Design review of a minibinder against a Chryseobacterium RHS Repeat protein

The target is the RHS Repeat protein from Chryseobacterium: MSTVISYENEFNQSVTESQAQMFETYIKIIKLNNLIKVKEEYINNLLIEVTYYQDNESVAEIFNKYPSLNKLDIAKRVEIQGNYIREDIFTHQKNVGLKLYSFNIEHIVTGKSICFGSYNLQTGEIINKSVVKMKYDISGNVSYSYYYNSLGKVNIIEEESGEPFSNEFSKEYYNNVLPLLP

The starting binder is a 70-residue miniprotein: MILSVERDPDNPRMVKVVIEDRDGEERTFYVLADDDIDLDDVDFDDEDDVLAFLLDQMDNGRKIYSGILQ

This is the structural model for those sequences.
Amino acid sequence: MSTVISYENEFNQSVTESQAQMFETYIKIIKLNNLIKVKEEYINNLLIEVTYYQDNESVAEIFNKYPSLNKLDIAKRVEIQGNYIREDIFTHQKNVGLKLYSFNIEHIVTGKSICFGSYNLQTGEIINKSVVKMKYDISGNVSYSYYYNSLGKVNIIEEESGEPFSNEFSKEYYNNVLPLLP
Amino acid sequence: MILSVERDPDNPRMVKVVIEDRDGEERTFYVLADDDIDLDDVDFDDEDDVLAFLLDQMDNGRKIYSGILQ
Repeated sequence: MSTVISYENEFNQSVTESQAQMFETYIKIIKLNNLIKVKEEYINNLLIEVTYYQDNESVAEIFNKYPSLNKLDIAKRVEIQGNYIREDIFTHQKNVGLKLYSFNIEHIVTGKSICFGSYNLQTGEIINKSVVKMKYDISGNVSYSYYYNSLGKVNIIEEESGEPFSNEFSKEYYNNVLPLLP
Repeated sequence: MILSVERDPDNPRMVKVVIEDRDGEERTFYVLADDDIDLDDVDFDDEDDVLAFLLDQMDNGRKIYSGILQ
């Protein structure tokens, strides 16, 4: 069993622990056996948000580890293909229960998200309007973001950095609202 | 605040929109008009007409104007 702790600034760039504590916002990442177990977000050195990769723990057990939190993001790994992983995220609010059910696809090594969105809590169906797909440039910044209408068609493309960018995936991938692994 | 709005000369269904969001950041969007919208009827020199186009005909148009994008 190996535990590795690392820190990132609000832009998801690696920093030292000393540097992190000097920032207004930082993320503490705890890995067990090379897999992220917990992401803890701090503002002014106060823990404000946790994403916890659930294994055998109950939601109640996880809340007991973080008694100061009223909200908890429980992540479950769904599918891995190539360098990308799809995760389902269950957002629980203390004393209320499940408030949000969402998904994320990210690069296994860098942790950069290429697709995220929400499910309808009642039906489990993807909410097309909630889906965002991101294309990255060579420097690792978001180059373009793709947004979808209720019919699942691309209706807005935001130009972020714009250049230069990687042509990682096909136009068909970005035109498809579904969170399929590329 | 809307800084500019112009139709893409290479894609007549696409409108380039540049805004300044509430944090002062410049943001650029390419809006694909729904098939039932006649872009020739939109006065792109009239901010109220442009806002109506963004809000009424685009599911995510409110995000553009309000700067709510994640």

All structures and binding outcomes here are predicted from models of the complex, not measured.

The mutant Gly61→Ala/Ile64→Val is predicted to bind more weakly than the starting design, which serves as the baseline. Both positions lie in the binder's second helix and graze the target's Ile156. Ala61 rests more fully against that residue and Val64 stays peripheral, while the binder's Thr28 loses its packing against the target's Glu159. Added hydrophobic contact in one place may disturb the fit in another.

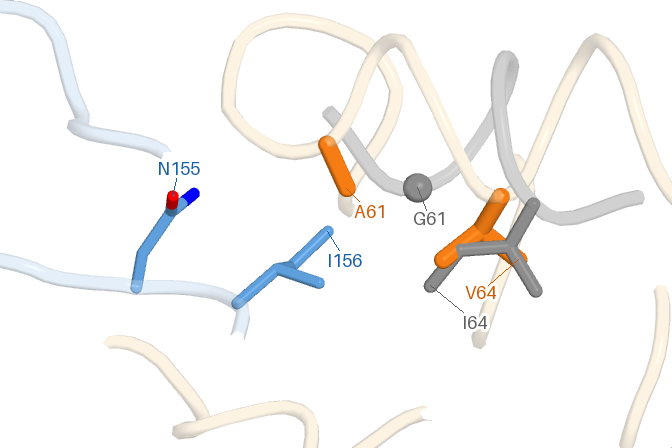
Ile64→Val and Gly61→Ala near the target's Asn155 and Ile156, with old side chains gray, new ones orange and target residues blue. Throughout, dashed lines are the polar contacts of just the one model drawn; only those that persist from model to model count as bonds in the text.

Arg27→Ala/Leu32→Met/Asp34→Glu ranks far worse, and the model cannot place it reliably. In the baseline, the binder's third strand pairs with a target strand. Arg27 forms a salt bridge with the target's Glu158, and Leu32 lies against the target's Val154 and Asn155, sharing backbone hydrogen bonding with the latter. Losing the charge and swapping branched leucine for flexible methionine could loosen both ends of the pairing. The loop residue Asp34 only brushes the target's Asn149.

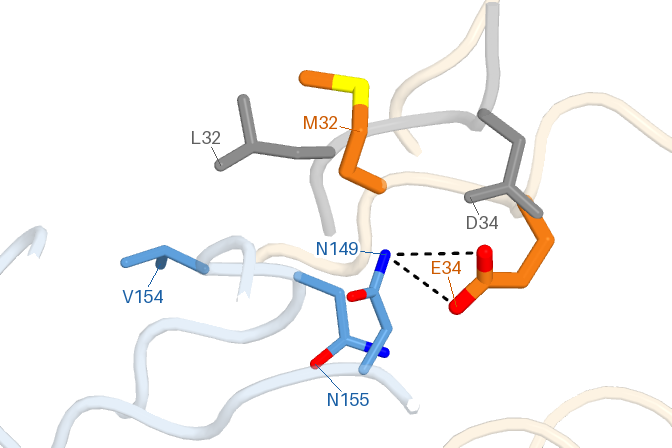
Leu32→Met and Asp34→Glu beside the target's Asn149, Val154 and Asn155.

For Val31→Glu/Asp59→Leu/Gln70→Met, predicted binding is greatly reduced, with no dependable complex. The binder's Asp59, in the second helix, sits against the target's Lys129 and Asn149 and hydrogen bonds to its Ser150, which a leucine side chain cannot do. Glu31 also brings a charge near the target's hydrophobic Ile156, where valine made light contact. Either could be costly, whereas Gln70 had no lasting contact to lose.

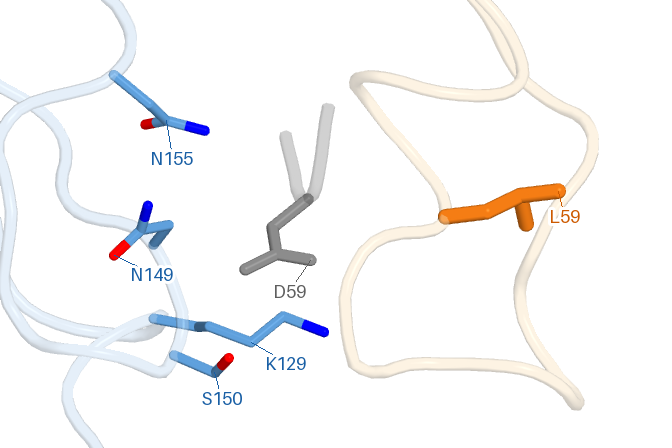
Asp59→Leu laid onto the earlier design's pose, with the target's Lys129, Asn149, Ser150 and Asn155.

The predicted effect of Phe29→Met/Lys63→His is strongly negative. Like phenylalanine, methionine on the binder's third strand lies against the target's Ile156 and Glu158, and the binder's Leu32 even gains contact with the target's Ile157. Position 63 stays clear of the target. The contacts do not explain the loss, though a flexible chain may fill the space less well than a flat ring.

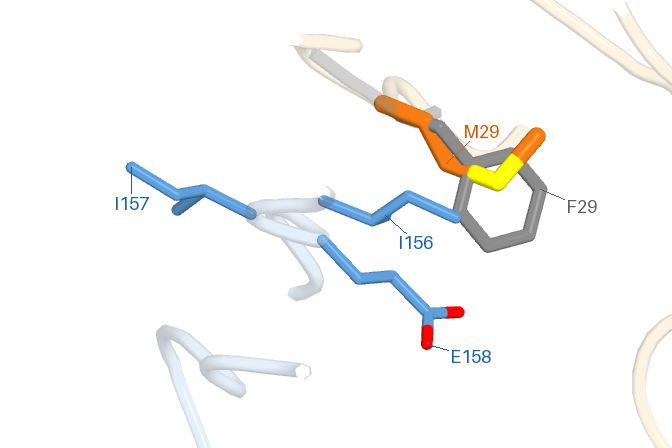
Phe29→Met with the target's Ile156, Ile157 and Glu158.

Phe29→Leu/Leu32→Met/Leu69→Trp is predicted to be highly deleterious, and its position on the target is uncertain. The binder's strand stays hydrophobic but changes shape where it met the target's Ile156 and Glu158, and again at Val154 and Asn155. Hydrophobicity alone may be insufficient here, although the bulky tryptophan, at a helix position with no stable target contact, could also disturb the fold.

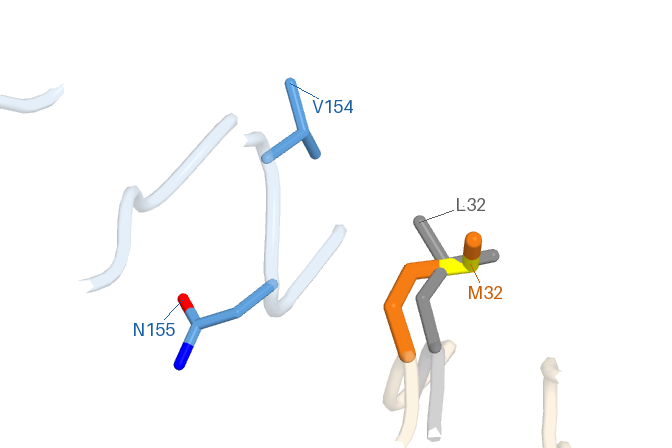
Leu32→Met beside the target's Val154 and Asn155.

Phe29→Gln/Asn60→Gly ranks much worse and yields no trustworthy binding geometry. Glutamine puts a polar amide where the binder's ring covered the target's Ile156. Glycine removes the side chain of the binder's Asn60, which reaches from the second helix to hydrogen bond with the target's Tyr148 backbone and Asn155, and also leans on Ile156. Poorer cover for that isoleucine is a plausible cause.

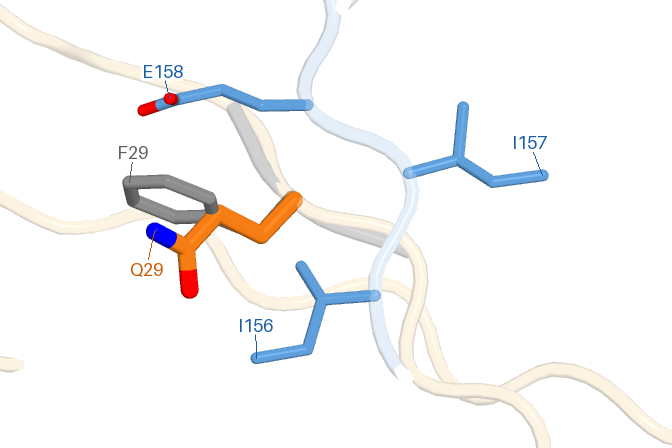
Phe29→Gln with the target's Ile156, Ile157 and Glu158.

Arg27→Phe/Gly61→Ala is predicted to bind far more weakly, with no settled placement. Phenylalanine cannot replace the binder's salt bridge to the target's Glu158, and alanine adds bulk near the target's Ile156. Ala61 earlier accompanied a milder loss, which casts suspicion on the missing arginine without isolating it.

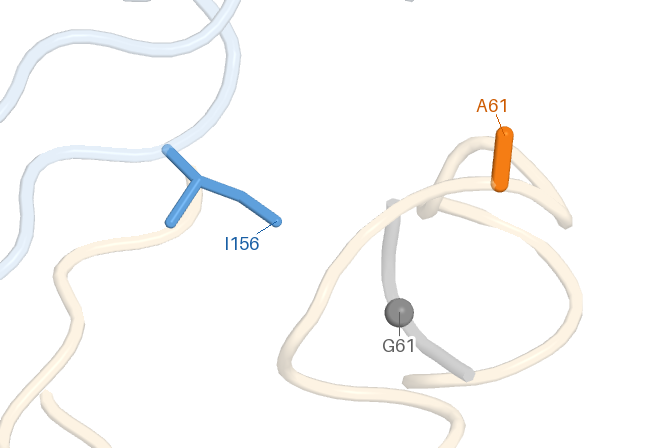
Gly61→Ala laid onto the earlier design's pose, next to the target's Ile156.

With Phe29→Tyr/Ile64→Tyr, predicted binding falls sharply and the complex is poorly defined. Tyr29 keeps the binder's ring but adds a hydroxyl near the target's Ile156 and Glu158, while Tyr64 is much larger than the isoleucine that skimmed Ile156. Crowding or an unsatisfied hydroxyl could be responsible.

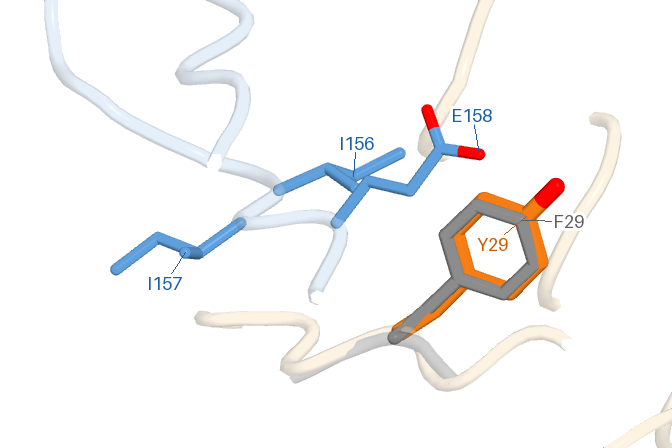
Phe29→Tyr with the target's Ile156, Ile157 and Glu158.

Arg27→Asn/Phe29→Ala/Leu69→Phe has a large negative predicted effect and finds no convincing arrangement on the target. The binder loses both the charge that paired with the target's Glu158 and the ring that lay across Glu158 and Ile156. These losses seem a likelier cause than the change at Leu69, which had no persistent target contact.

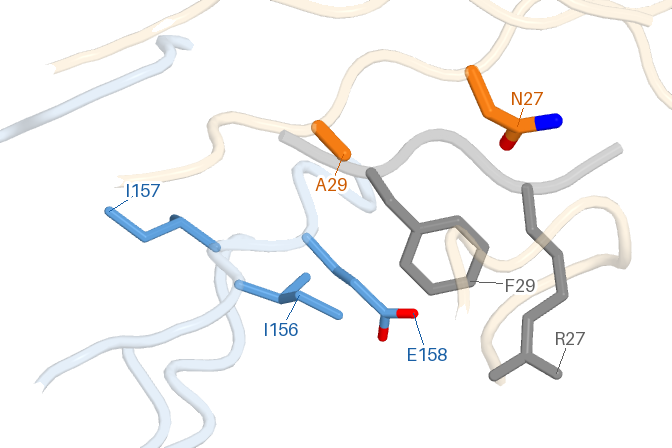
Phe29→Ala and Arg27→Asn opposite the target's Ile156, Ile157 and Glu158.

Val31→Phe/Asn60→Gly is predicted to be roughly neutral and is not carried forward. The binder's Gly60 gives up the asparagine's hydrogen bonds and only grazes the target's Lys129 and Tyr148. Meanwhile Phe31 presses against the target's Ile156 more fully than valine did, and the binder's Ile64 gains contact with the target's Tyr147. Hydrophobic packing may offset the polar losses. Asn60 is thus dispensable in this setting, suggesting that glutamine at position 29 contributed to the earlier drop with Gly60.

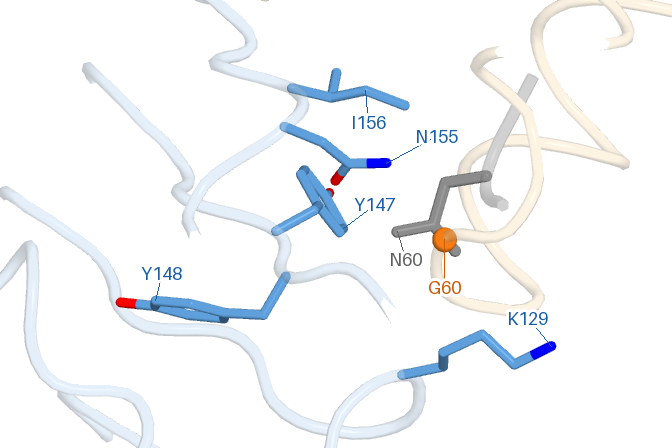
Asn60→Gly among the target's Lys129, Tyr147, Tyr148, Asn155 and Ile156.

Thr28→His/Tyr30→Asn/Asp34→Tyr ranks far below the baseline, and its docking is unresolved. The binder's Thr28 and Tyr30 make backbone hydrogen bonds with the target's Glu159 and Ile157, respectively. Both rest against Glu159, and Tyr30 also hydrogen bonds to it. Histidine and asparagine favor strands less and may weaken this pairing, while Tyr34 adds bulk near the target's Asn149.

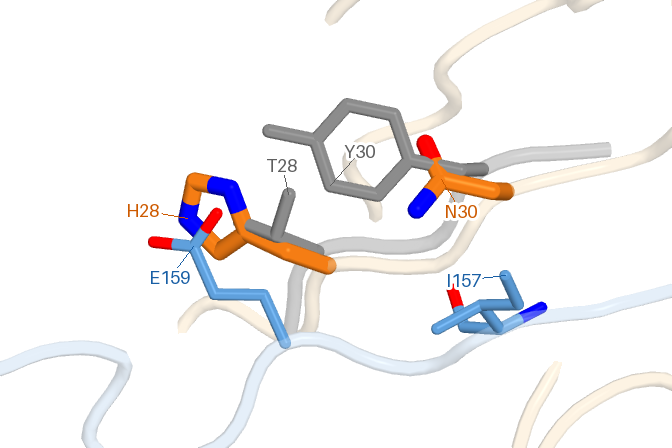
Tyr30→Asn and Thr28→His laid onto the earlier design's pose, with the target's Ile157 and Glu159.

Predicted binding is much reduced for Tyr30→Phe/Asp59→Val, which also lacks a reliable pose. The binder keeps its ring at position 30 but loses the hydroxyl available to the target's Glu159. Valine removes the carboxylate beside the target's Lys129 and Ser150. Both substitutions strip polar groups from polar surroundings, and their effects cannot be separated.

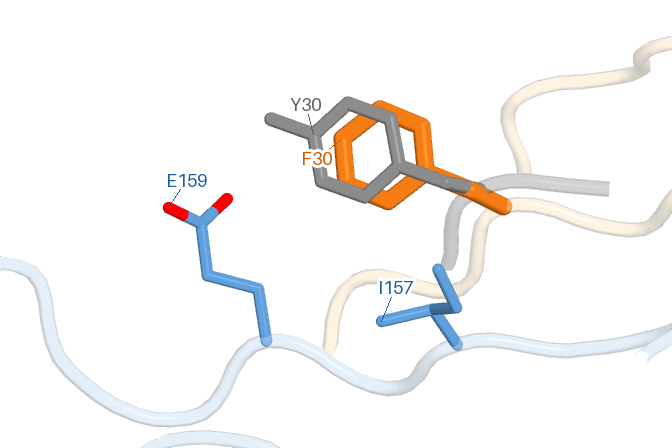
Tyr30→Phe with the target's Ile157 and Glu159.

Ile2→Leu/Met58→Gly/Ser66→Asn is predicted to bind more tightly and becomes the baseline. None of the new residues makes steady contact with the target. The binder's Met58, in the loop before the second helix, had only brushed the target's Ile156, and in the mutant the binder's Leu32 gains packing against the target's Ile157. Glycine might let the loop settle differently, but the benefit belongs to the three substitutions together.

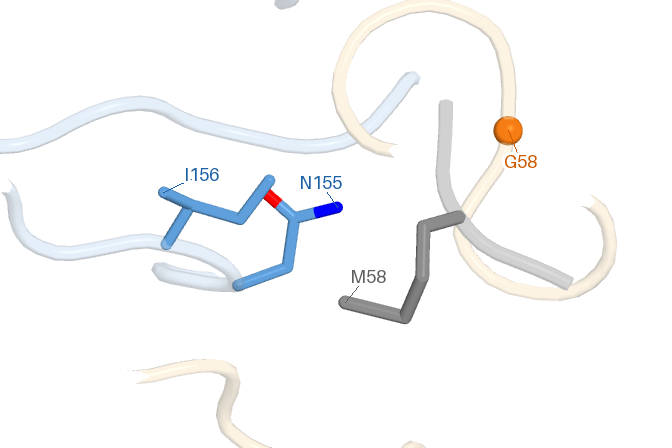
Met58→Gly near the target's Asn155 and Ile156.

Against this baseline, Thr28→Asn/Val31→Gln/Leu69→Met is predicted to be strongly deleterious, leaving the binding mode uncertain. The binder's Val31 now lies against the target's Ile156, and its Leu69 against the target's Tyr147, so both substitutions alter hydrophobic contacts. Asn28 also replaces a β-branched residue opposite the target's Glu159. A more polar, less stable binder strand is a reasonable explanation.

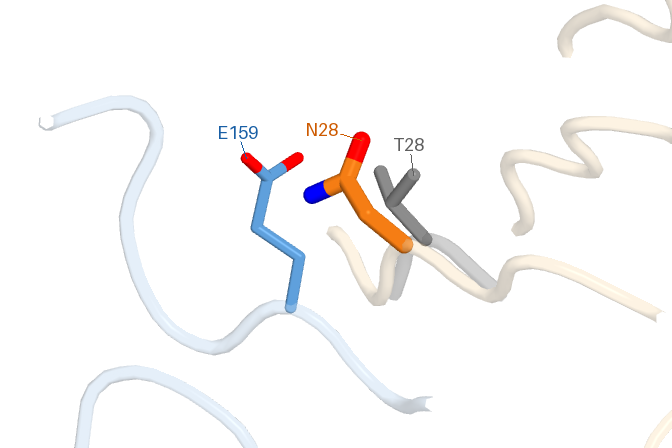
Thr28→Asn opposite the target's Glu159.

Val31→Asp/Leu32→Met/Asn60→Ser ranks far worse, and no credible complex emerges. Aspartate places a charge against the target's Ile156, methionine reshapes the binder's contact with the target's Asn155 and Ile157, and serine may be too short to reach the target's Tyr148 backbone. Together with the Glu31 and Gln31 mutants, this suggests that binder position 31 prefers a nonpolar side chain.

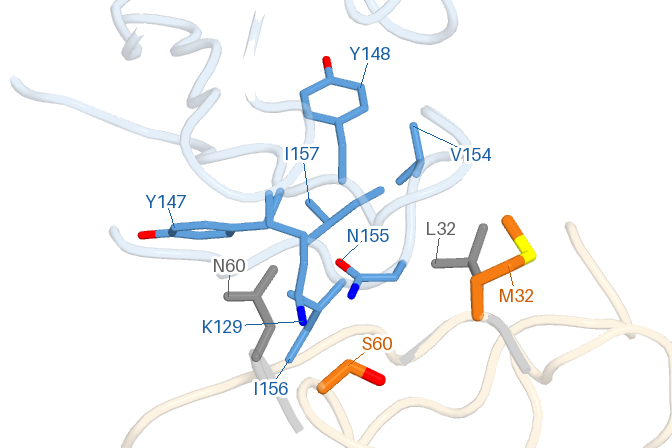
Asn60→Ser and Leu32→Met with the target's Lys129, Tyr147, Tyr148 and Val154 through Ile157.

The predicted effect of Lys63→Ala/Tyr65→Val is positive, and this mutant becomes the baseline. Both positions are in the binder's second helix, without stable target contact before or after. The binder's Leu32 shifts its packing from the target's Ile157 back to Val154. That exchange does not explain the gain, which may arise within the binder itself.

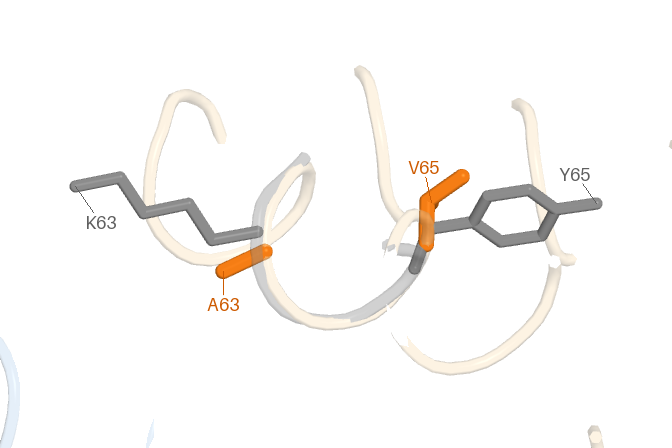
Lys63→Ala and Tyr65→Val, with no target residue close enough to be drawn.

Phe29→Thr/Asp59→Tyr/Asn60→Trp is predicted to bind much more weakly and cannot be positioned with confidence. In the baseline, the binder's Asp59 forms a salt bridge with the target's Lys129, and Asn60 hydrogen bonds to the target's Tyr148 and Asn155. Large aromatics remove that charge and may crowd the site, while threonine covers less of the target's Ile156 and Glu158 than phenylalanine.

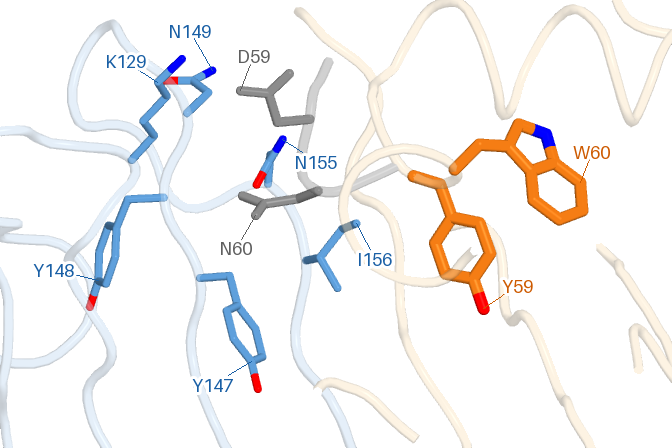
Asn60→Trp and Asp59→Tyr laid onto the earlier design's pose, with the target's Lys129, Tyr147, Tyr148, Asn149, Asn155 and Ile156.

The best design carries Ile2→Leu/Met58→Gly/Lys63→Ala/Tyr65→Val/Ser66→Asn and ranks far better than the start, with a confidently predicted interface: MLLSVERDPDNPRMVKVVIEDRDGEERTFYVLADDDIDLDDVDFDDEDDVLAFLLDQGDNGRAIVNGILQ

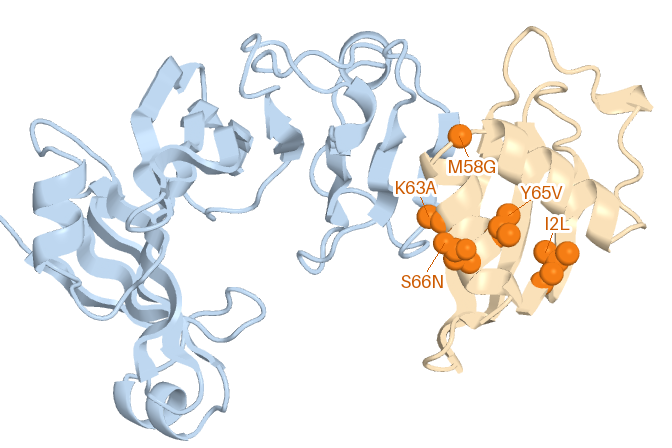
The whole final complex, with the target pale blue, the binder pale orange and side chains that differ from the start as orange spheres.

For this target, the predictions favor a binder strand, residues 27 to 32, paired by backbone hydrogen bonds with the target's Asn155, Ile157 and Glu159. Along it they favor Arg27 for the target's Glu158, strand-forming Thr28 and hydroxyl-bearing Tyr30 for Glu159, and branched Leu32 for Val154 and Asn155. The target's Ile156 is the hydrophobic center, covered by the binder's Phe29, a nonpolar residue at 31, and Ile64. Around it, the binder's Asp35 and Asp59 pair with the target's Lys153 and Lys129, respectively, and Gln57 makes a backbone hydrogen bond with the target's Asn155. The binder's Asn60 bonds to the target's Tyr148 and Asn155, though glycine is tolerated there alongside Phe31.

The predictions disfavor replacing the binder's Phe29 or Leu32, removing the charge at 27 or 59, and putting polar side chains at 31. Because every mutant combines substitutions, these preferences are inferences. The predicted gains come from keeping the contacting side chains and changing positions at or beyond the edge of the interface.